# A nanobody against an HPt domain, mutation by mutation

The target is a Lachnospiraceae protein containing a histidine-containing phosphotransfer (HPt) domain. Its site is a mostly helical surface, with hydrophobic side chains bordered by polar and charged ones. The binder is a 116-residue nanobody.

Target sequence: MSELLDKCKAYGADVTGAMERFMDDEELYEMCLEQFADDPGFAGLEKAVGEKQYKEAFEHAHALKGVAGNLGLTPLFEAVCELVEPLRAEDYSNIDAEYARIEEERERLNKLIGR

Starting nanobody: EVQLVESGGGQVETGGSLRLSCQASGSTFSILLSAWFRQRPGKEREFVATIDLLNGKLTYGSSVKGRFTISRDNAKSTVYLQMNSLKPEDTAVYYCYAFTRSGPSWGQGTQVTVSS

Predicted complex (target, then binder):
Amino acid sequence: MSELLDKCKAYGADVTGAMERFMDDEELYEMCLEQFADDPGFAGLEKAVGEKQYKEAFEHAHALKGVAGNLGLTPLFEAVCELVEPLRAEDYSNIDAEYARIEEERERLNKLIGR
Amino acid sequence: EVQLVESGGGQVETGGSLRLSCQASGSTFSILLSAWFRQRPGKEREFVATIDLLNGKLTYGSSVKGRFTISRDNAKSTVYLQMNSLKPEDTAVYYCYAFTRSGPSWGQGTQVTVSS
Repeated sequence: MSELLDKCKAYGADVTGAMERFMDDEELYEMCLEQFADDPGFAGLEKAVGEKQYKEAFEHAHALKGVAGNLGLTPLFEAVCELVEPLRAEDYSNIDAEYARIEEERERLNKLIGR
Repeated sequence: EVQLVESGGGQVETGGSLRLSCQASGSTFSILLSAWFRQRPGKEREFVATIDLLNGKLTYGSSVKGRFTISRDNAKSTVYLQMNSLKPEDTAVYYCYAFTRSGPSWGQGTQVTVSS
């Protein structure tokens, strides 16, 4: 198991579930992690929330949720879910706080992959 | 959901070329990365090539580097594997793979047979 997978496990990632989805191909998993860190959905979400375009924010958050879940990034996945569900319900009363948690987890993802 | 259908497999002599196609349908916008894998007779599945669909970055397995090229045509939702200088060792079932926002998707595989 590589140093990357050990760091993912310490972060709280479901490495076992992720490796099953990636056919135990650690290099493919790392490539997908790096790609996800550069996913334009993060910038799109930031812009949409800042401009109060909440339907657009939902689309970005929902897309990020799927990828985070499939990569086994449980802390980030949970933070995204905490924003997705209020957006789905059109409850915008706490959006800035919910978005802030995603930004925190994005920074942890960046550290995870050496940025 | 995304469905993947491979084509272009067949028989070819050593030194020949083939081009595999992987046509995607369904929620193709959700595809983040495409890859080719292969399973040679009696061997475990092995990685062949990837293309990152957001930035175009390409990656190749060491046994095919310099001989195989992965590419895409976004208008046709199709990813290709150009296989040149084929060897008997390249005989395998080739599988298309996509990592999507909904999880992985696999094609059914296409047989490539390289004769001496």

Numbering runs sequentially along each chain and follows no antibody scheme. All structures and changes in binding described here are computed, not measured. Each round mutates the reference, the best design so far, and is judged against it.

At the start, the binder's CDR3 loop covers target F22, C32, V67 and L71, while CDR1 and CDR2 meet target Q35. Framework residues rest against target M23 and L28.

## Round 1: F to Y at position 99, R to G at position 101

Binder F99 packs against target F22, C32, V67, N70 and L71. Binder R101 forms a salt bridge with target D39 and touches A63 and V67. If both mutations were made, predicted binding would be severely compromised. No reliable pose emerges. Adding a hydroxyl to a hydrophobic contact while removing a charge pair may explain the loss.

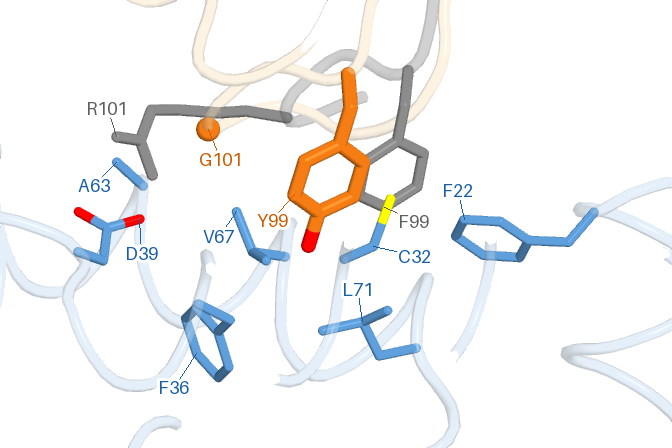
Binder F to Y at 99 and R to G at 101 near target F22, D39 and V67, with old side chains gray, new ones orange and target residues blue. Each close-up shows one of several predicted models, with close polar atoms joined by dashes; the discussion ignores those that don't recur across predictions.

## Round 2: F to Y at position 99

The same ring, lying between target F22, C32 and V67, now gains its hydroxyl alone. The predicted verdict on binding: worsened. The pose is uncertain, but with this arrangement of CDR3 the hydroxyl may be buried without a partner.

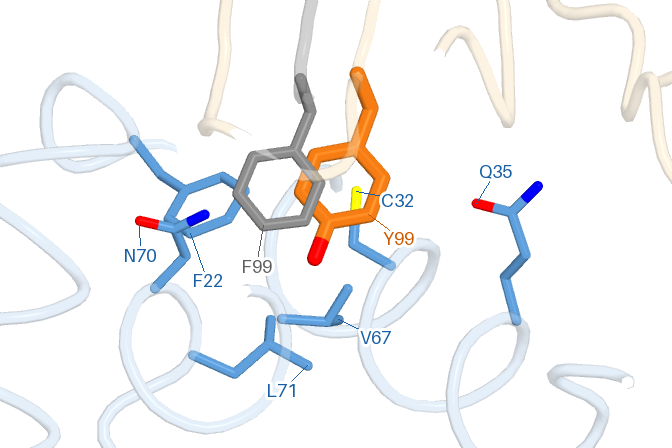
Binder F to Y at 99 beside target F22, C32 and V67.

## Round 3: L to Y at position 32, D to Y at 52, L to S at 54, F to W at 99

Binder L32, D52 and L54 all engage target Q35, L32 also touches V67, and F99 covers the hydrophobic patch. If these mutations are made, the binder is expected to bind about equally well.

Binder W99 keeps most of the packing, Y52 hydrogen-bonds to target D39, S54 touches P40, and the binder's T100 backbone bonds to target N70. The hydrogen bonds to target Q35 and the salt bridge to D39 disappear. Gains and losses plausibly cancel, and the reference stays.

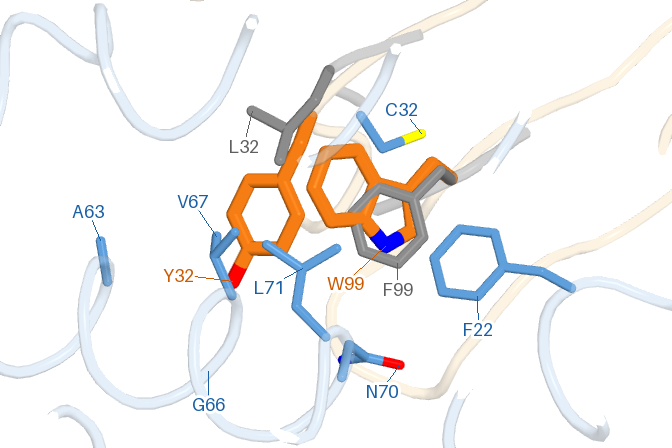
Binder F to W at 99 and L to Y at 32 near target F22, C32 and V67.

## Round 4: R to G at position 101

Binder R101 pairs with target D39 and lies along A63 and V67. Were it cut back to glycine alone, modelled binding would be compromised. No pose is dependable; the lost charge pair and packing are the likely cost.

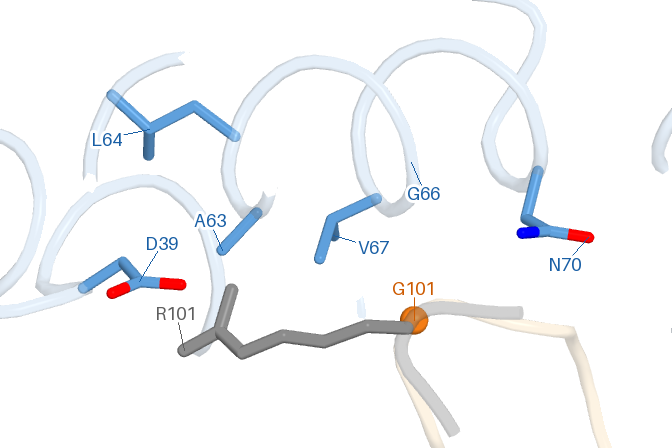
Binder R to G at 101 near target D39, A63 and V67.

## Round 5: L to K at position 32, F to Y at position 99

Binder L32 touches target V67 and bonds to Q35 through its backbone, while F99 occupies the adjoining patch. The computed verdict on binding: greatly worsened. The complex has no convincing pose. Since this falls further than round 2, lysine seems to add to the trouble in this setting.

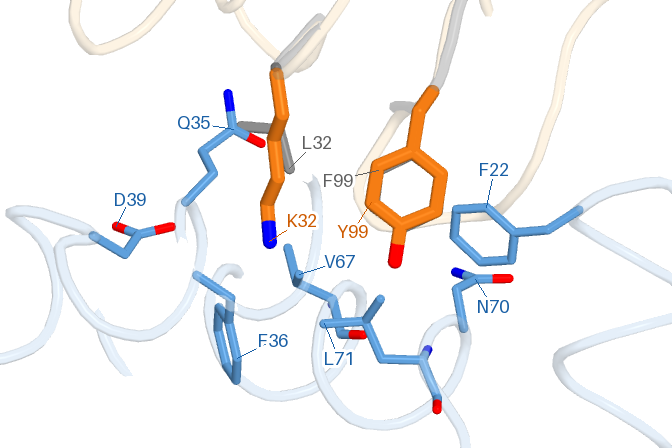
Binder F to Y at 99 and L to K at 32, laid onto the reference pose near target Q35, D39 and V67.

## Round 6: T to F at position 50, F to Y at 99, R to G at 101, P to H at 104

Binder T50 touches target M31 and P104 touches R21; F99 and R101 hold the hydrophobic patch and target D39. With these mutations, the binder is predicted to bind better, and all four enter the reference.

Binder F50 stays on target M31, and Y99 narrows its packing to F22 and C32. Binder H104 lies against target R21 and F22 and hydrogen-bonds to N70, as does the backbone of binder G101. Binder S102 gains target G66, while L32 leaves V67.

The mutations at 99 and 101 fared badly in round 1, so F50, H104 or both change their effect. CDR3 probably settles differently, anchored on target N70.

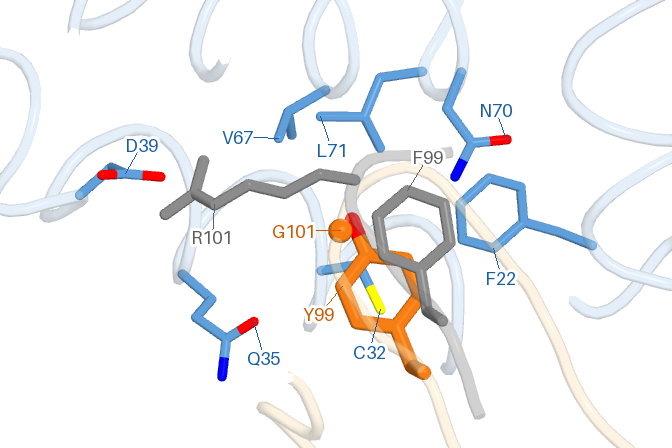
Binder F to Y at 99 and R to G at 101 near target F22, C32, D39 and N70.

## Round 7: L to N at position 32, S to Y at position 102

The binder's L32 backbone bonds to target Q35, and S102 rests on target G66. If both were replaced, predicted binding would be badly compromised. No credible pose remains. Tyrosine may crowd the helix at G66, though the asparagine could also be responsible.

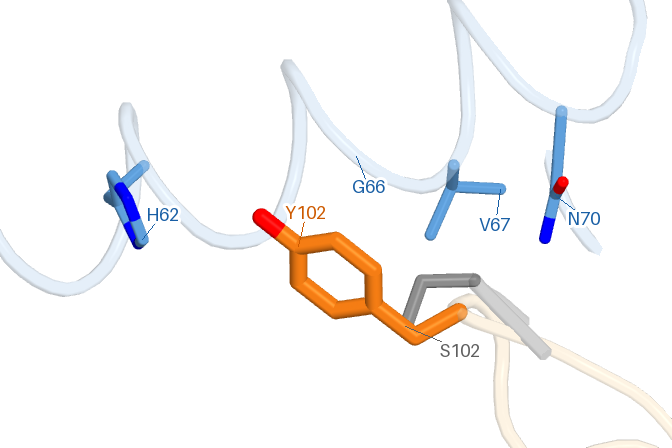
Binder S to Y at 102 near target G66, V67 and N70.

## Round 8: Y to N at position 99

Binder Y99 packs against target F22 and C32. The modelled verdict on binding: much worsened. The pose becomes unreliable, probably because a short polar amide cannot cover this hydrophobic surface as a ring does.

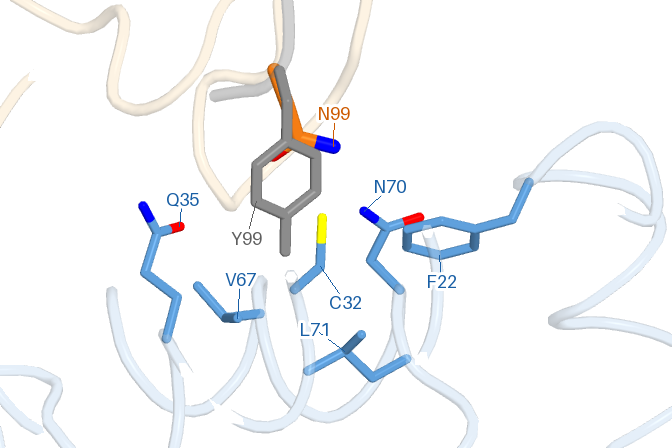
Binder Y to N at 99, laid onto the reference pose near target F22 and C32.

## Round 9: Y to H at position 97

Binder Y97 lies against target L28. If it becomes histidine, the binder is expected to bind far worse. No firm pose is found. The smaller, more polar ring may suit leucine poorly or support CDR3 less well.

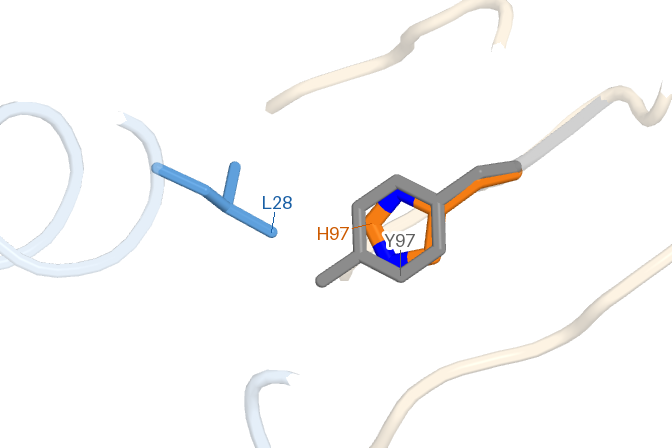
Binder Y to H at 97, laid onto the reference pose beside target L28.

## Round 10: D to Y at position 52, L to F at 54, T to I at 59, Y to F at 99

Binder D52 hydrogen-bonds to target Q35, and L54 packs against it. Binder T59 grazes target E27 and M31, while Y99 meets F22 and C32. If these mutations were made, computed binding would be heavily compromised. The pose is unresolved. Two new rings could crowd target Q35, but no single mutation can be blamed.

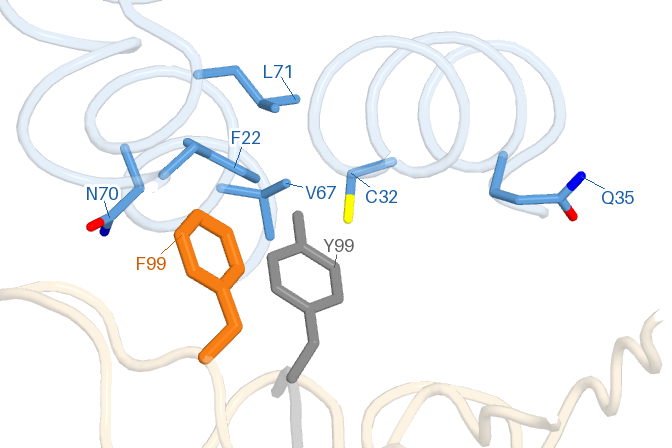
Binder Y to F at 99 near target F22, C32 and V67.

## Round 11: G to H at position 101, H to Y at position 104

Binder G101 and H104 both hydrogen-bond to target N70, and H104 also touches R21 and F22. The predicted verdict on binding: sharply worsened. There is no trustworthy pose, and added bulk at either position could disturb the hold on N70.

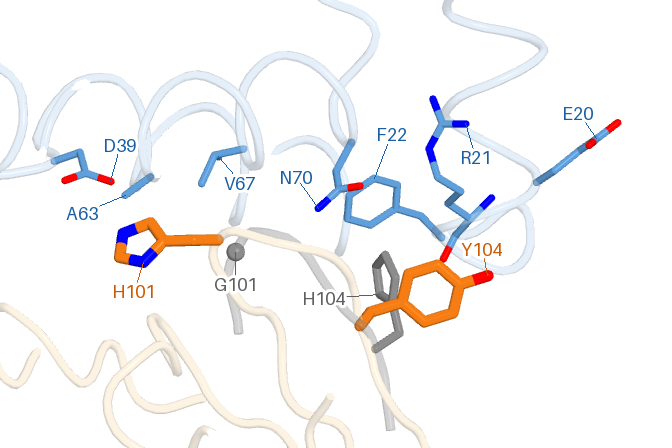
Binder G to H at 101 and H to Y at 104 near target R21, F22 and N70.

## Round 12: G to A at position 101, S to G at position 102

The binder's G101 backbone bonds to target N70, and S102 touches G66. If these small mutations are made, the binder is predicted to bind much worse. With no settled pose, contacts offer no explanation. Glycine permits backbone angles that other residues resist, so moving it may reshape the turn.

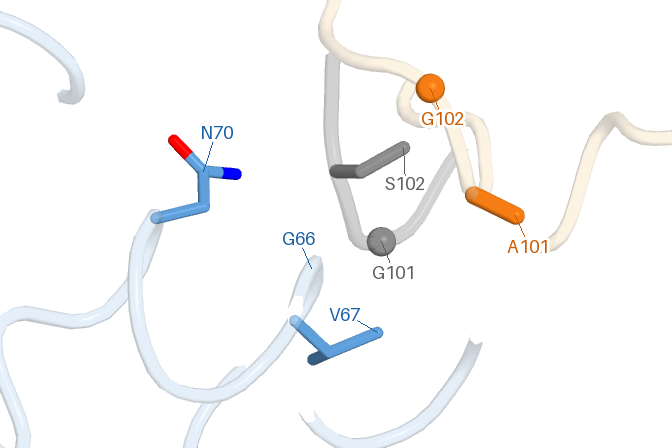
Binder G to A at 101 and S to G at 102, laid onto the reference pose near target G66 and N70.

## Round 13: D to S at position 52, G to T at 101, S to N at 102, G to N at 103

Binder D52 bonds to target Q35. At the CDR3 tip, G101 bonds to target N70, S102 touches G66 and G103 brushes N70. Were all four replaced, modelled binding would be deeply compromised. No clear pose results. Losing both glycines may strain the turn, and serine may fall short of target Q35.

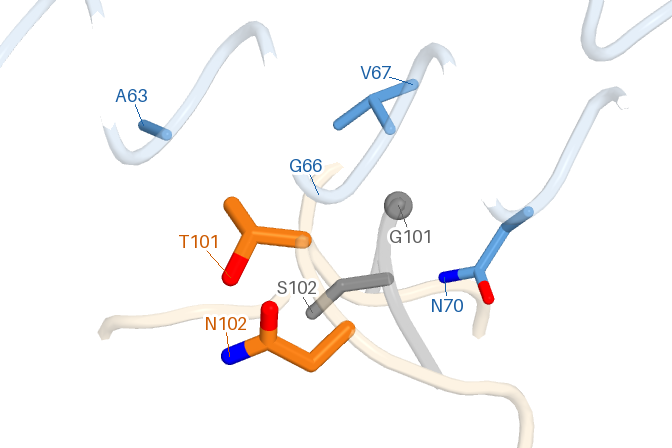
Binder G to T at 101 and S to N at 102 near target G66, V67 and N70.

## Round 14: D to E at position 52, Y to W at 99, S to L at 102, H to M at 104

Binder D52 and H104 hydrogen-bond to target Q35 and N70 respectively, while Y99 touches F22 and C32, and S102 touches G66. The computed verdict on binding: worsened.

Binder W99 leaves target F22 but reaches Q35, V67 and L71, and L102 adds contact with V67. Binder M104 keeps target R21 and F22 but cannot bond to N70. Binder E52 brings its negative charge close to target D38, and both hydrogen bonds to Q35 vanish. Repulsion and lost polar contacts probably outweigh the added packing.

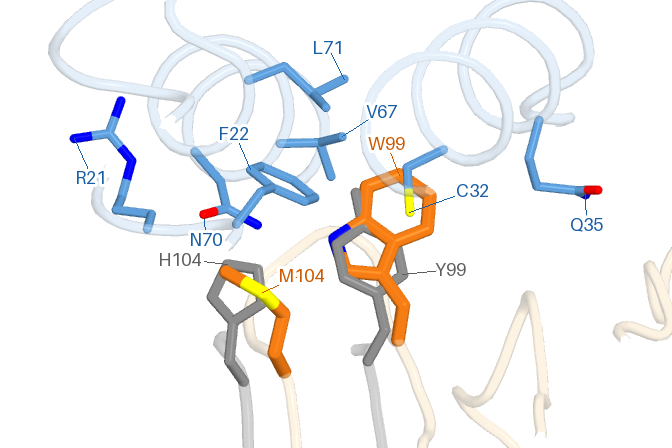
Binder Y to W at 99 and H to M at 104 near target F22, V67 and N70.

## Round 15: L to K at position 32

Binder L32 now holds the target only through its backbone bond to Q35. If it becomes lysine, the binder is expected to bind far better, and K32 joins the reference.

The backbone bond survives, and the lysine forms a salt bridge with target D39. In round 5, binder L32 still packed on target V67 and R101 was present to pair with D39. With that packing gone and the arginine removed, lysine likely gives up little and finds a free partner.

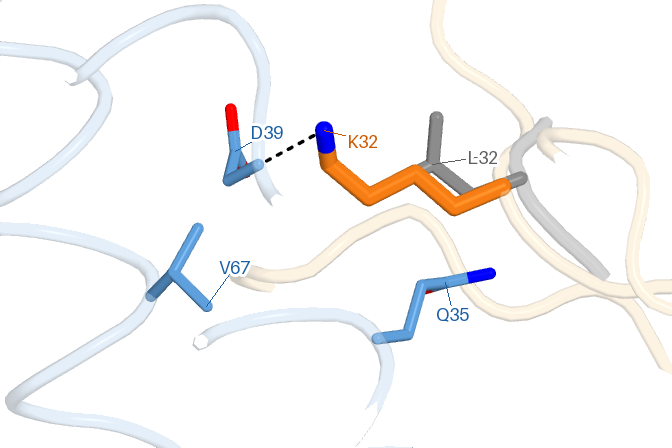
Binder L to K at 32 near target Q35, D39 and V67.

## Round 16: S to T at position 34, F to T at position 50

Binder S34 has no lasting target contact, while F50 packs on target L28 and M31. If both became threonine, predicted binding would be improved. Both mutations are carried forward.

Binder T50 keeps target M31, T34 still makes no steady contact, and D52 gains packing on target Q35. CDR2 may seat more closely, though neither mutation is isolated. The phenylalanine from round 6 thus appears dispensable here.

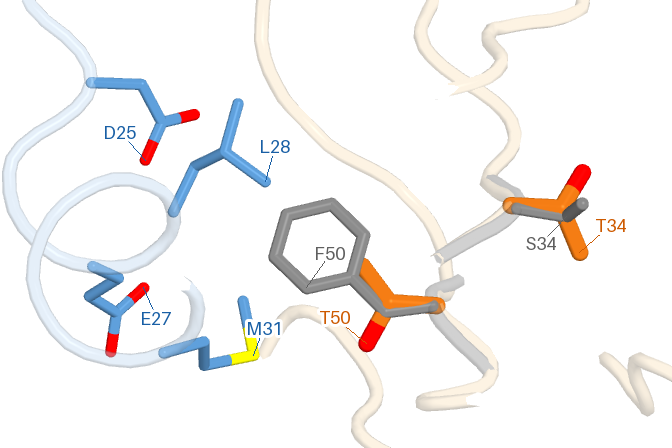
Binder F to T at 50 and S to T at 34 near target L28 and M31.

## Round 17: L to F at position 33

Binder L33 only skims target L28, M31, C32 and Q35. The modelled verdict on binding: greatly worsened. The new ring packs on target L28, C32 and Q35, and binder K32 gains packing on Q35. However, binder D52 and L54 lose that glutamine, hydrogen bond included. The ring seems to wedge CDR2 away.

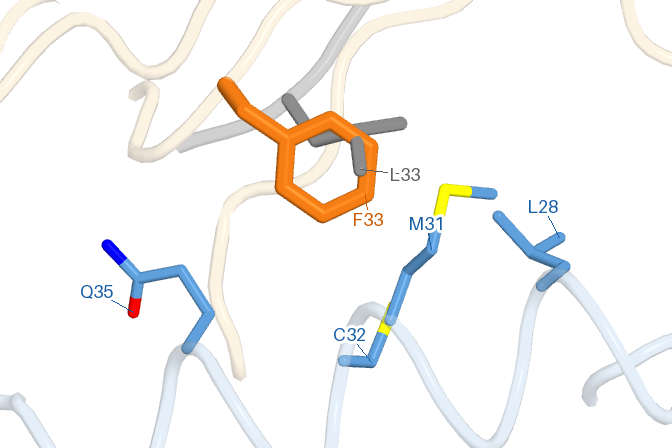
Binder L to F at 33 among target L28, M31, C32 and Q35.

## Round 18: T to P at position 50, Y to N at 99, S to D at 102, G to T at 103

Binder T50 touches target M31, Y99 meets F22 and C32, S102 rests on G66, and G103 brushes N70. With these mutations, the binder is predicted to bind far worse. No dependable pose appears. Asparagine at 99 was damaging alone in round 8, and proline may also distort the strand at 50.

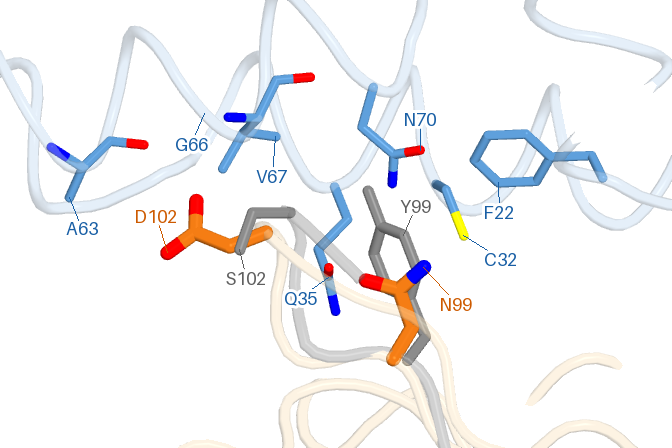
Binder Y to N at 99 and S to D at 102, laid onto the reference pose near target F22, C32 and G66.

## The resulting design

The best design comes from round 16, with a confidently modelled interface and far better predicted binding than the start. It carries K32, T34, Y99, G101 and H104, while position 50 has returned to threonine.

Final nanobody: EVQLVESGGGQVETGGSLRLSCQASGSTFSIKLTAWFRQRPGKEREFVATIDLLNGKLTYGSSVKGRFTISRDNAKSTVYLQMNSLKPEDTAVYYCYAYTGSGHSWGQGTQVTVSS

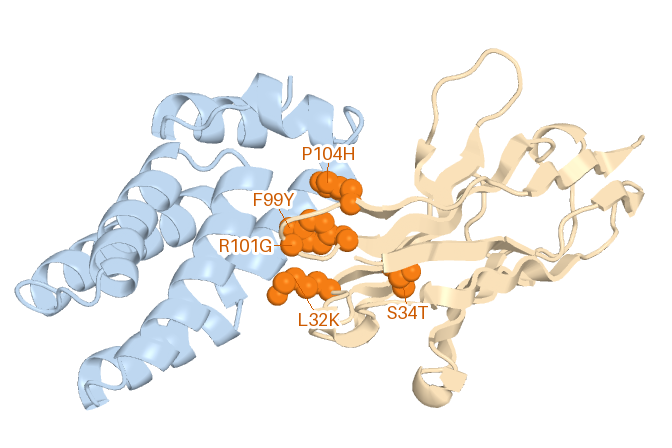
The final complex, with the target pale blue, the binder pale orange and side chains that differ from the start as orange spheres.

## What this target wants from a binder

The predictions favor aromatic cover for the hydrophobic center: binder Y99 on target F22 and C32, and Y97 on target L28. Around it, they favor a positive partner for target D39, best supplied here by binder K32 once R101 is gone. Target Q35 is held by the binder's backbone at 32, a short hydrogen-bonding D52 and a nonpolar L54. Target N70 pairs with binder H104 and the backbone of a compact G101, S102, G103 turn. Binder T50 and T59 suffice on target M31, with W106 covering M23.

The predictions disfavor smaller polar residues at binder 97 and 99, and a bulky ring at 33. Enlarging the CDR3 tip or extending an acid toward target D38 also looks risky, though both were tried only alongside other mutations. Context matters throughout: binder Y99, G101 and K32 each appear in poorer variants of the starting design, yet all belong to the best predicted one.